The target is a nucleotidyltransferase from Bacteroidales.

Target sequence: MSERDSIIQHLIEALPAFPIKKAWLFGSYAEGTATKDSDVDLLVTYDNEENISLFTIGGIISNLSDIIGKAVDIVEEDCLLPFARKSVDATKILIYERST

Starting nanobody, numbered sequentially along the chain: DVQLVESGGGLVQPGGSLRLSCAASGRTFSDLDMGWFRQAPGKAREFVVAITRSGTTLDAVSLEGRFTISRDNAKNTVYLQINSLRPEDTAVYYCASEESEPVDDDGDKTFTTYWGQGTLVTVSS

A model of the two together, with the target as the first chain:
């Protein structure tokens, strides 16, 4: 069982408690280049944007980081810059999608 | 601009409870997202709890549900109920508000954060 697989399992168990509709792993953990000091990068969509503020986003980041024991960064899918999109789309891994 | 004034801090015994208030002015309060943060001596400011304008809340899991936010739009006030106080909860508690507006020149949203001056909570040992 790899560190990446362990991180993904912890995220799958934690993400349902947050107002997140879809989450992808991207960055070094998705690409297989992570070190022990690497952040966990998540690309997300939210269930309902009217239930989200910057304080909510900061709280989700803080809570996920505490749960998995690593720094977590969140990027919203529609905020991903065009120059990054090709690279992220090529390597991202869907890890969570709310069924309804 | 939004002005925020916290009150209700003070000295409390471990295991006690305290309610902080934050009065907001300068904008339509029902359009503001609100939050509470804290800063202990020598530490970075950390997230405690937030409430959106629609009333959805999120708290820091490390605080074990001891901190509850609520809002009263009629009084332009947000509250922080703190239960089961511990010495490590000693900090200056800050109210914060967030206002978002679209920036029309390339469609990006902008966010403005306003902070209060803080209120000190001291939990005696």
């Amino acid at each position: 069982m790899s560190e990446r697989d362990s991180i993904i399992q912890h995220l799958i168990e934690a993400l349902p408690a947050f107002p997140i509709k879809k989450a992808w792993l991207f960055g070094s953990y998705a690409e297989g280049t992570a070190t022990k000091d690497s952040d966990v990068d998540l690309l997300v969509t939210y269930d309902n944007e009217e239930n989200i503020s910057l304080f909510t986003i900061g709280g989700i980041i803080s809570n996920l980081s505490d749960i998995i024991g690593k720094a977590v960064d969140i990027v919203e899918e529609d905020c991903l810059l065009p120059f990054a999109r090709k690279s992220v789309d090529a390597t991202k891994i869907l890890i969570y999608e709310r069924s309804t | 601009d939004v002005q925020l004034v916290e009150s209700g801090g003070g000295l409390v015994q471990p295991g006690g409870s305290l309610r902080l208030s934050c009065a907001a002015s300068g904008r339509t309060f029902s359009d503001l997202d609100m939050g509470w943060f804290r800063q202990a001596p020598g530490k970075a400011r950390e997230f405690v709890v937030a409430i959106t304008r629609s009333g959805t809340t999120l708290d820091a899991v490390s605080l074990e549900g001891r901190f509850t936010i609520s809002r009263d739009n009629a009084k332009n006030t947000v509250y922080l109920q703190i239960n089961s106080l511990r010495p490590e909860d000693t900090a200056v508690y800050y109210c914060a508000s967030e206002e978002s507006e679209p920036v029309d020149d390339d469609g990006d949203k902008t966010f403005t954060t306003y902070w209060g001056q803080g209120t000190l909570v001291t939990v005696s040992s």

Every structure and binding outcome described here is a computational prediction, not a measurement.

Problem: Is binding preserved when the nanobody carries Ala50Thr and Ser54Asp, both in CDR2?

Solution: Predicted binding is preserved and improved, so this variant becomes the current lead. Thr50 rests against the target's Phe55, as alanine did. Asp54 gives up serine's hydrogen bond to target Asn51 and only grazes that residue and Asn48. Threonine may fill the space beside the ring better, but the trial cannot separate the two swaps.

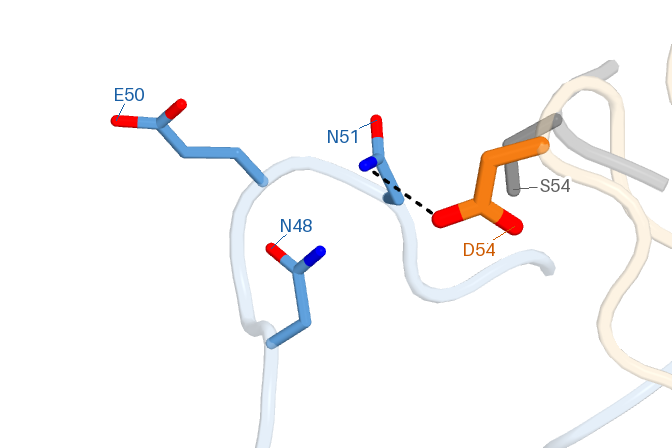
Ser54Asp, with the old side chain in gray, the new one in orange, and target residues Asn48, Glu50 and Asn51 in blue. Each close-up shows one of several predicted models, with close polar atoms joined by dashes; some don't hold up in repeat predictions, and the text doesn't count them.

Problem: If we make Asp33Leu in CDR1, do we lose affinity?

Solution: Yes, predicted affinity falls. Leucine keeps aspartate's contact with target Ser53 and also reaches Asn51. Other contacts form, including a hydrogen bond from binder Glu98 to target Ser53, but binder Leu58 loses touch with target Thr56. A greasy side chain may be a poor match for this polar patch.

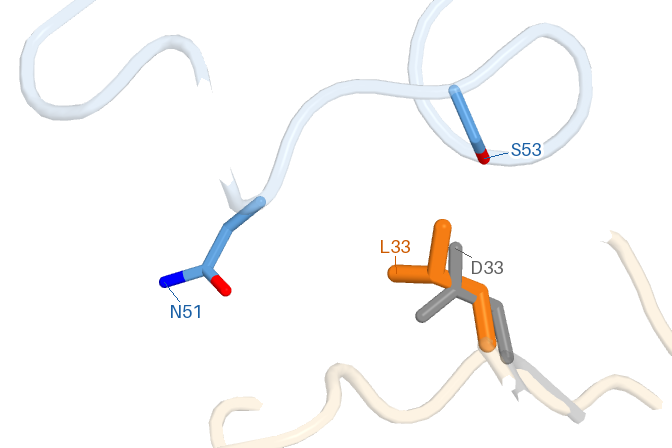
Asp33Leu beside target Asn51 and Ser53.

Problem: Are Leu58Ile in CDR2 and Glu98Trp in CDR3 together predicted to strengthen or weaken binding?

Solution: They are predicted to weaken it greatly. In the current lead, Leu58 nestles against target Phe18, Thr56, Gly59 and Ile60, while Glu98 lies along target Ser53, Leu54 and Phe55 and hydrogen bonds to the Leu54 backbone. The variant has no reliable bound structure, and either swap could be responsible.

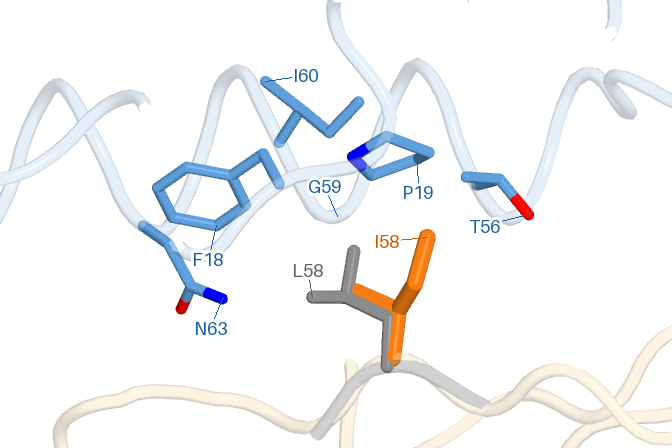
Leu58Ile laid onto the earlier design's pose, near target Phe18, Thr56, Gly59 and Ile60.

Problem: Does Gly35Phe in CDR1 favour binding or disfavour it?

Solution: It strongly disfavours binding in the prediction. Gly35 just brushes target Phe55, and with phenylalanine there the nanobody cannot be placed with confidence. Glycine has no side chain, so it probably leaves room that the target's ring needs.

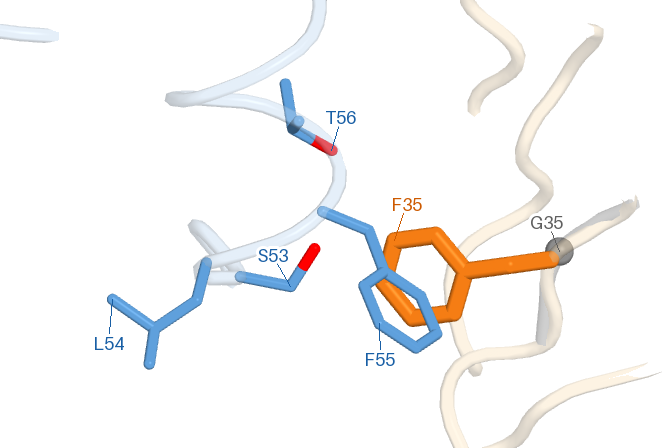
Gly35Phe overlaid on the earlier design's pose, with target Ser53, Leu54, Phe55 and Thr56.

Problem: Would trading the current lead for its Thr50Leu variant improve our hit?

Solution: No, it is a large predicted setback. Thr50 sits against target Phe55, whereas the leucine variant finds no convincing way to dock. Alanine and threonine both fit here, which suggests that leucine is too big, however well its chemistry suits an aromatic neighbour.

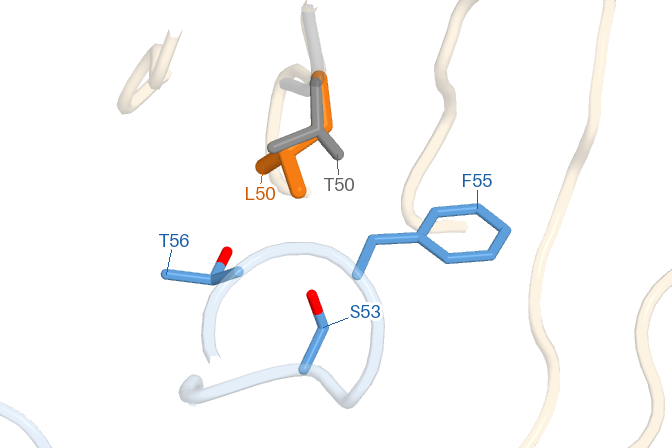
Thr50Leu superimposed on the earlier design's pose, beside target Ser53, Phe55 and Thr56.

Problem: Is binding preserved with Ala96Tyr in CDR3?

Solution: No, predicted binding is sharply reduced. Alanine's methyl group touches target Phe55, and the tyrosine variant yields no trustworthy complex. The likely reason is crowding, with the new ring competing for the hollow that holds the target's own.

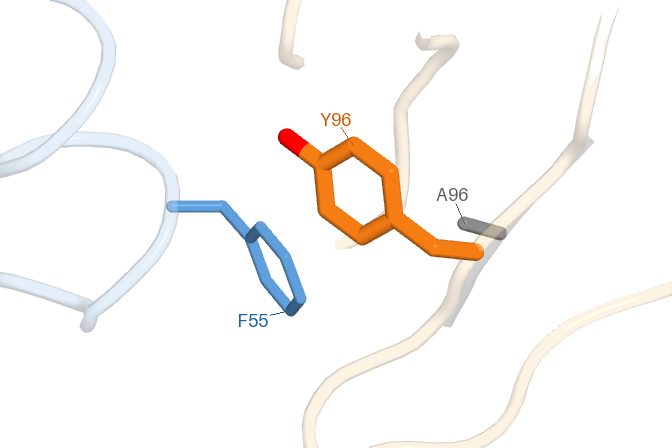
Ala96Tyr next to target Phe55.

Problem: If we make Asp33His, do we lose affinity?

Solution: No, we gain predicted affinity, and His33 joins the current lead. Histidine contacts target Ser53 as aspartate did, and binder Glu98 gains a hydrogen bond to the backbone of target Phe55. A ring that offers packing surface while staying polar may suit this spot better than either aspartate or leucine.

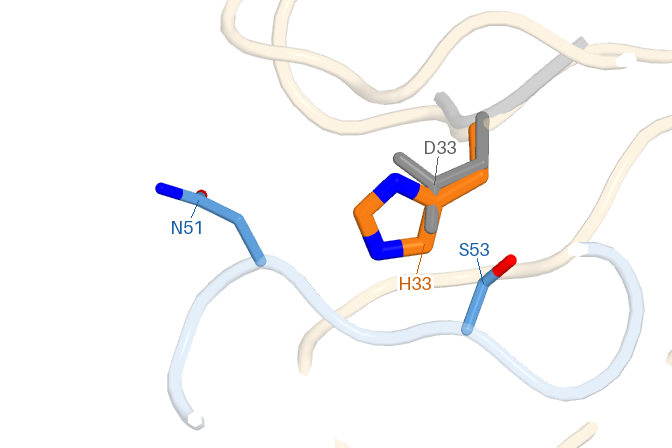
Asp33His beside target Asn51 and Ser53.

Problem: Is the CDR3 pair Ser97Ile and Glu98Leu predicted to strengthen or weaken binding?

Solution: It is predicted to weaken binding severely. Ser97 only skims target Phe55, but Glu98 hydrogen bonds to the target backbone at both Leu54 and Phe55. With the two swaps, the bound arrangement becomes uncertain. Leucine's side chain cannot make such bonds, which is a plausible cause, though the bulkier Ile97 may contribute.

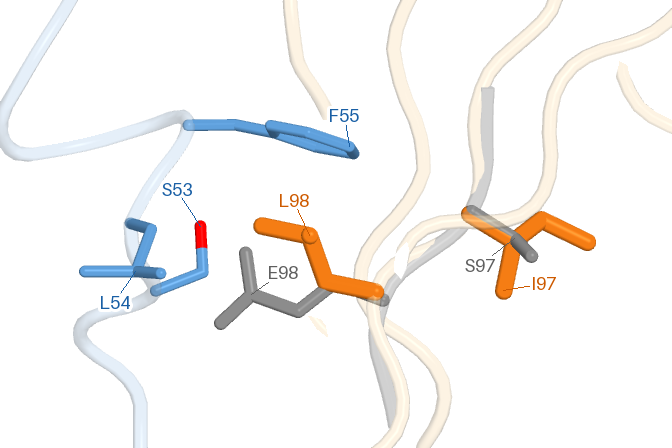
Glu98Leu and Ser97Ile laid onto the earlier design's pose, with target Ser53, Leu54 and Phe55.

Problem: Does Phe111Arg in CDR3 favour binding or disfavour it?

Solution: It favours predicted binding, so Arg111 is carried forward. Arginine keeps phenylalanine's contact with target Leu54 and adds a hydrogen bond to the backbone of target Ile52, although binder Glu98 loses its bond to target Phe55. Arginine seems to do two jobs, packing with its long stem and donating a hydrogen bond with its tip.

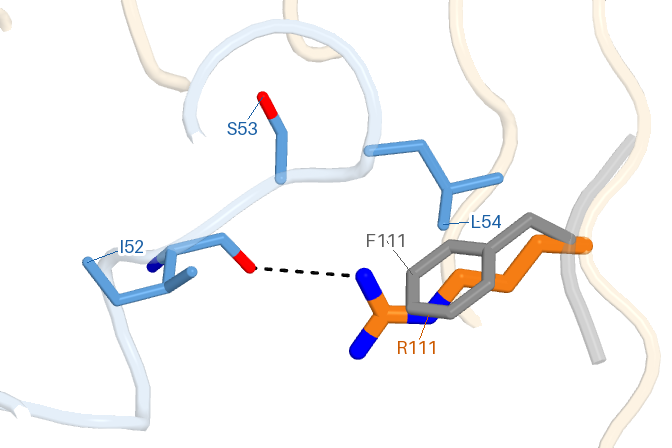
Phe111Arg with target Ile52, Ser53 and Leu54.

Problem: Would moving to the Leu58Phe variant improve our hit?

Solution: No, the prediction is a major setback. Phenylalanine keeps leucine's contacts with target Phe18, Gly59 and Ile60, but trades target Thr56 for Asn63. That modest shift hardly explains so large a drop. Perhaps a flat ring fits this helix surface less snugly than leucine's forked tip.

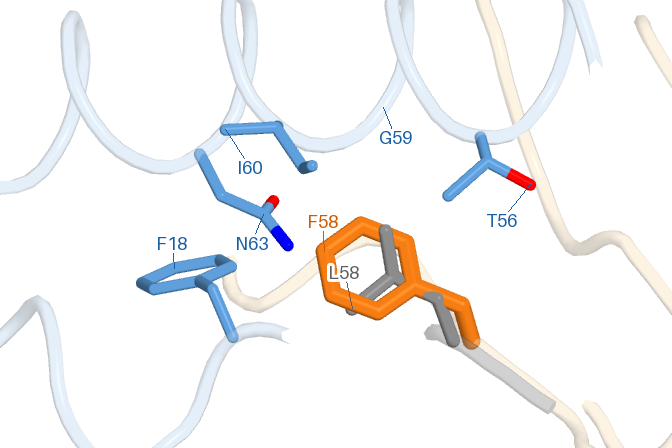
Leu58Phe among target Phe18, Thr56, Gly59, Ile60 and Asn63.

Problem: Is binding preserved with Thr56Val in the nanobody's CDR2?

Solution: Yes, predicted binding is essentially preserved, and the current lead stays as it is. Threonine hydrogen bonds to target Asn51, while valine, similar in shape but lacking the hydroxyl, simply leans on it. Either the bond is worth little or the packing makes up for it.

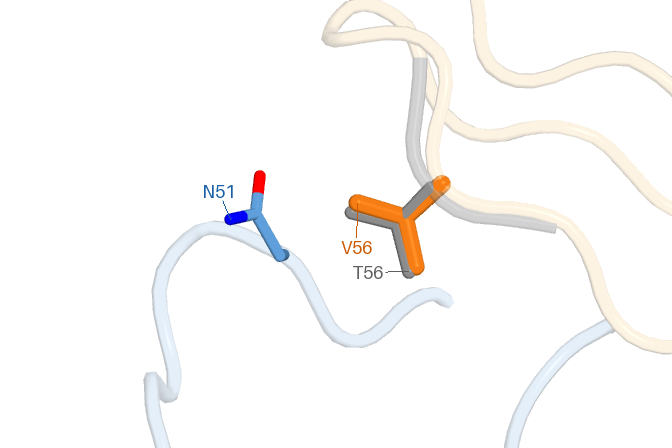
The binder's Thr56Val beside target Asn51.

Problem: If we make His33Val, do we lose affinity?

Solution: Yes, computed affinity drops. Both side chains touch target Ser53, so the contacts do not explain the difference. Together with the earlier leucine trial, the result suggests that plain hydrocarbon is a poor choice at position 33.

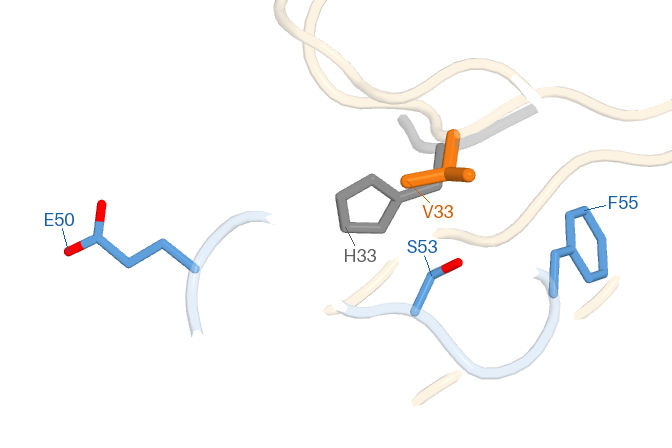
His33Val with target Glu50, Ser53 and Phe55.

Problem: Is the nanobody's Thr50Tyr swap predicted to strengthen or weaken binding?

Solution: It is predicted to weaken binding by a wide margin. Threonine's contact with target Phe55 gives way to a complex too uncertain to interpret. Aliphatic leucine and aromatic tyrosine both fare badly here, which points to size as the problem.

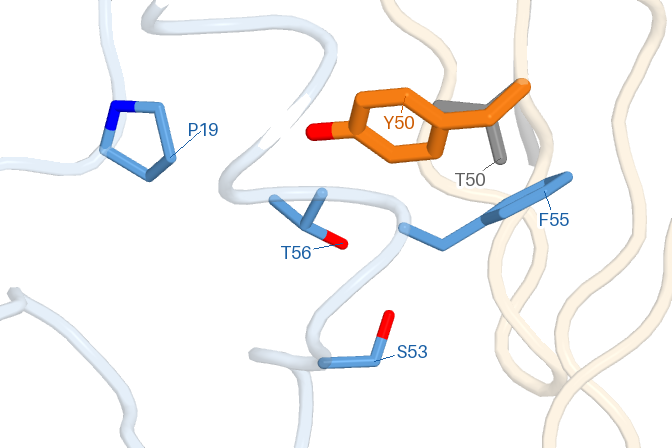
Thr50Tyr near target Pro19, Ser53, Phe55 and Thr56.

Problem: Does Glu98Tyr favour binding or disfavour it?

Solution: It heavily disfavours modelled binding. Tyrosine still lies along target Ser53, Leu54 and Phe55, but the hydrogen bond to the Leu54 backbone disappears, as does the one from binder Arg111 to target Ile52. Target Leu54 sits at the start of a helix, where exposed backbone NH groups often welcome a carboxylate. Packing alone apparently cannot replace that pairing.

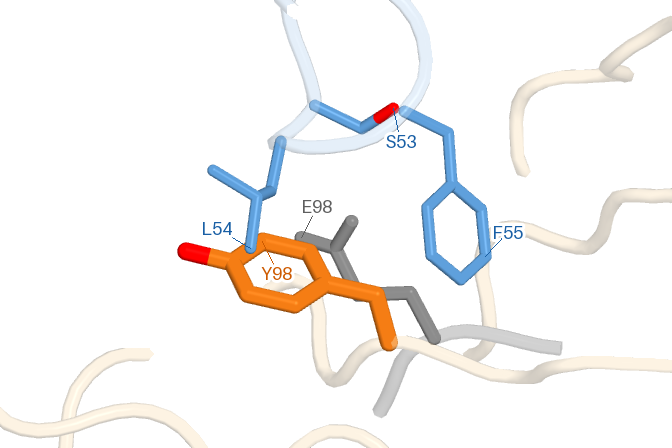
Glu98Tyr alongside target Ser53, Leu54 and Phe55.

Problem: Would putting Thr56Ser into the current lead improve our hit?

Solution: No, it is predicted to be a lateral change, and threonine stays. Serine retains a hydroxyl, yet loses the hydrogen bond and scarcely reaches target Asn51. Since valine also drops that bond without clear cost, it looks dispensable.

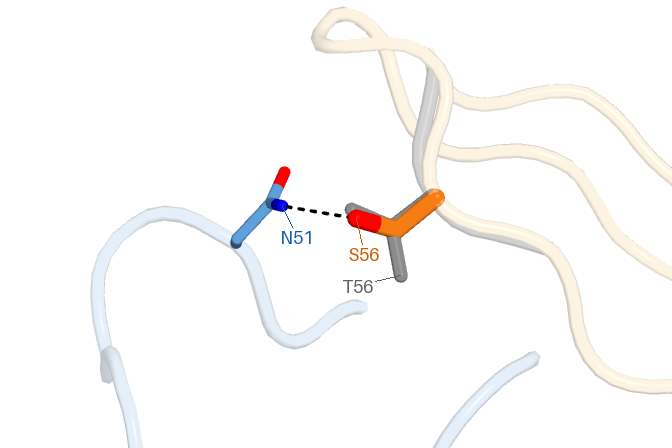
The binder's Thr56Ser beside target Asn51.

Problem: Is binding preserved in the Leu58Tyr variant?

Solution: No, it is expected to be greatly reduced. Tyrosine touches target Pro19 and Thr56, abandoning leucine's contacts with Phe18, Gly59 and Ile60. A new contact between binder His33 and target Asn51 does not compensate. As with phenylalanine, the ring seems a poor shape for the space leucine fills.

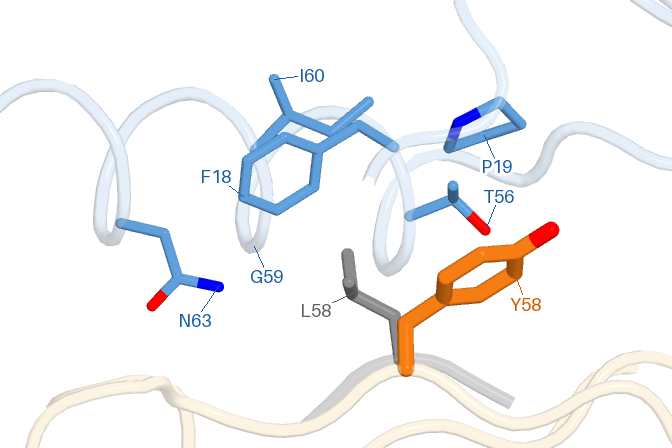
Leu58Tyr among target Phe18, Pro19, Thr56, Gly59, Ile60 and Asn63.

Problem: If we make Thr50Ala and Arg111Lys together, do we lose affinity?

Solution: Yes, modelled affinity falls. Ala50 still meets target Phe55, but Lys111 loses arginine's packing against target Leu54 and its hydrogen bond to Ile52, which it now only brushes. Binder Asp54 picks up a backbone hydrogen bond to target Asn51. The lost contacts hint that positive charge alone is not enough at 111, though the return to alanine may also cost something.

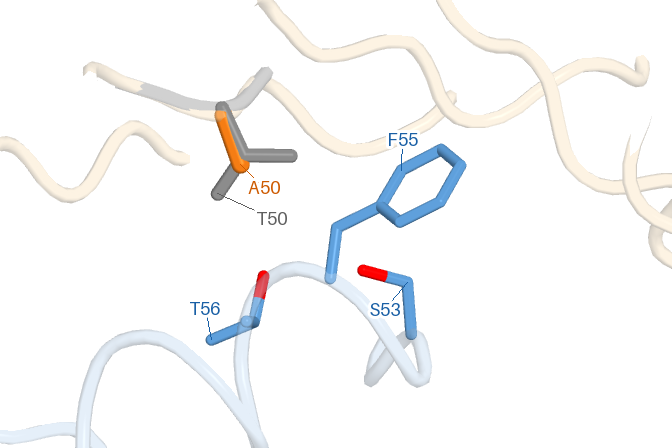
Thr50Ala beside target Ser53, Phe55 and Thr56.

Problem: Are His33Lys and Ser97Val together predicted to strengthen or weaken binding?

Solution: They are predicted to weaken it. Lys33 keeps the contact with target Ser53 and adds hydrogen bonds to the target backbone at Glu50 and Ile52, while Val97, like serine, only grazes target Phe55. Binder Leu58, however, loses contact with target Thr56. New hydrogen bonds may not pay if packing slips elsewhere, but neither swap can be singled out.

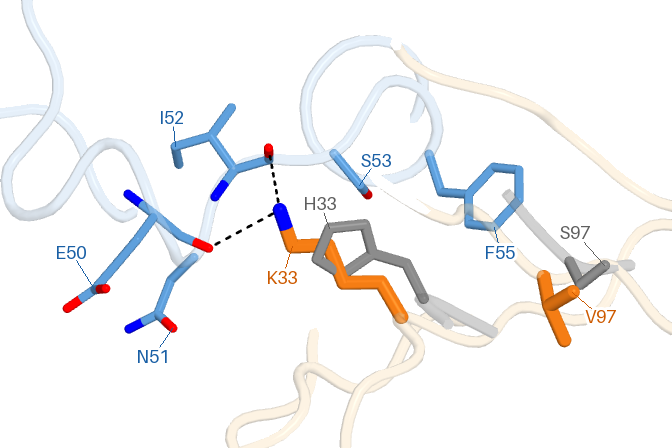
His33Lys and Ser97Val with target Glu50, Asn51, Ile52, Ser53 and Phe55.

Problem: Does Thr52Ser in CDR2 favour binding or disfavour it?

Solution: It favours binding in the prediction, and Ser52 enters the current lead. Threonine touches and hydrogen bonds to target Asn51; serine keeps the contact and bonds to that residue's backbone. Binder His33 now also reaches Asn51, and binder Arg53 forms a salt bridge with target Glu50. Removing a methyl group may let the two loops settle closer together.

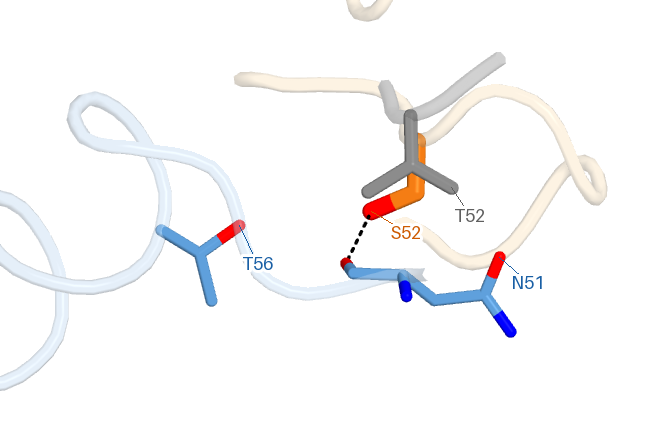
Thr52Ser near target Asn51 and Thr56.

That last variant is the best design overall, and it is predicted to bind far better than the starting nanobody. It carries Asp33His, Ala50Thr, Thr52Ser, Ser54Asp and Phe111Arg, and its interface is modelled with confidence.

Final sequence: DVQLVESGGGLVQPGGSLRLSCAASGRTFSDLHMGWFRQAPGKAREFVVTISRDGTTLDAVSLEGRFTISRDNAKNTVYLQINSLRPEDTAVYYCASEESEPVDDDGDKTRTTYWGQGTLVTVSS

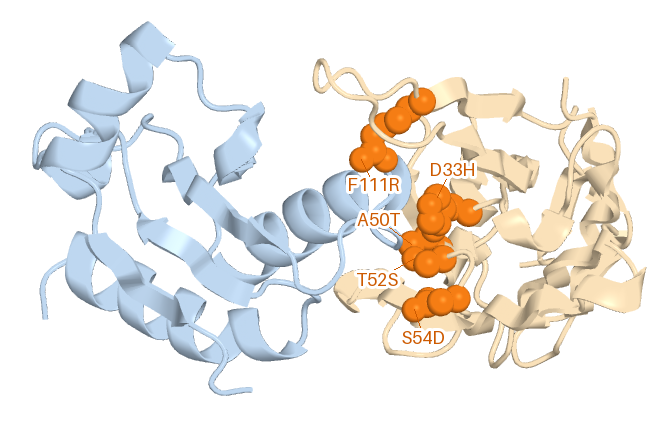
The whole final complex, with the target in pale blue, the binder in pale orange, and side chains that differ from the start as orange spheres.

So what does this target want from a binder? The predictions favour room for its Phe55, which is surrounded by binder Phe37, Thr50, Ala96, Glu98 and Thr113. That means small residues at binder positions 35, 50 and 96. They also favour leucine at 58, fitted against target Phe18 and the helix bearing Thr56, Gly59 and Ile60, and glutamate at 98, bonded to the backbone of target Leu54. Further along that helix, binder Phe47 meets target Gly59, and binder Asp59 and Val61 make backbone hydrogen bonds to target Asn63, though no trial tests those positions.

Along the target loop from Glu50 to Ser53, the predictions favour polar binder side chains that also pack: histidine at 33, serine at 52 and arginine at 111. Binder position 56 is more forgiving, accepting threonine, valine or serine. The changes to avoid are bulky residues at 35, 50 and 96, aromatic rings at 58, hydrophobic or aromatic replacements for Glu98, and purely greasy side chains at 33.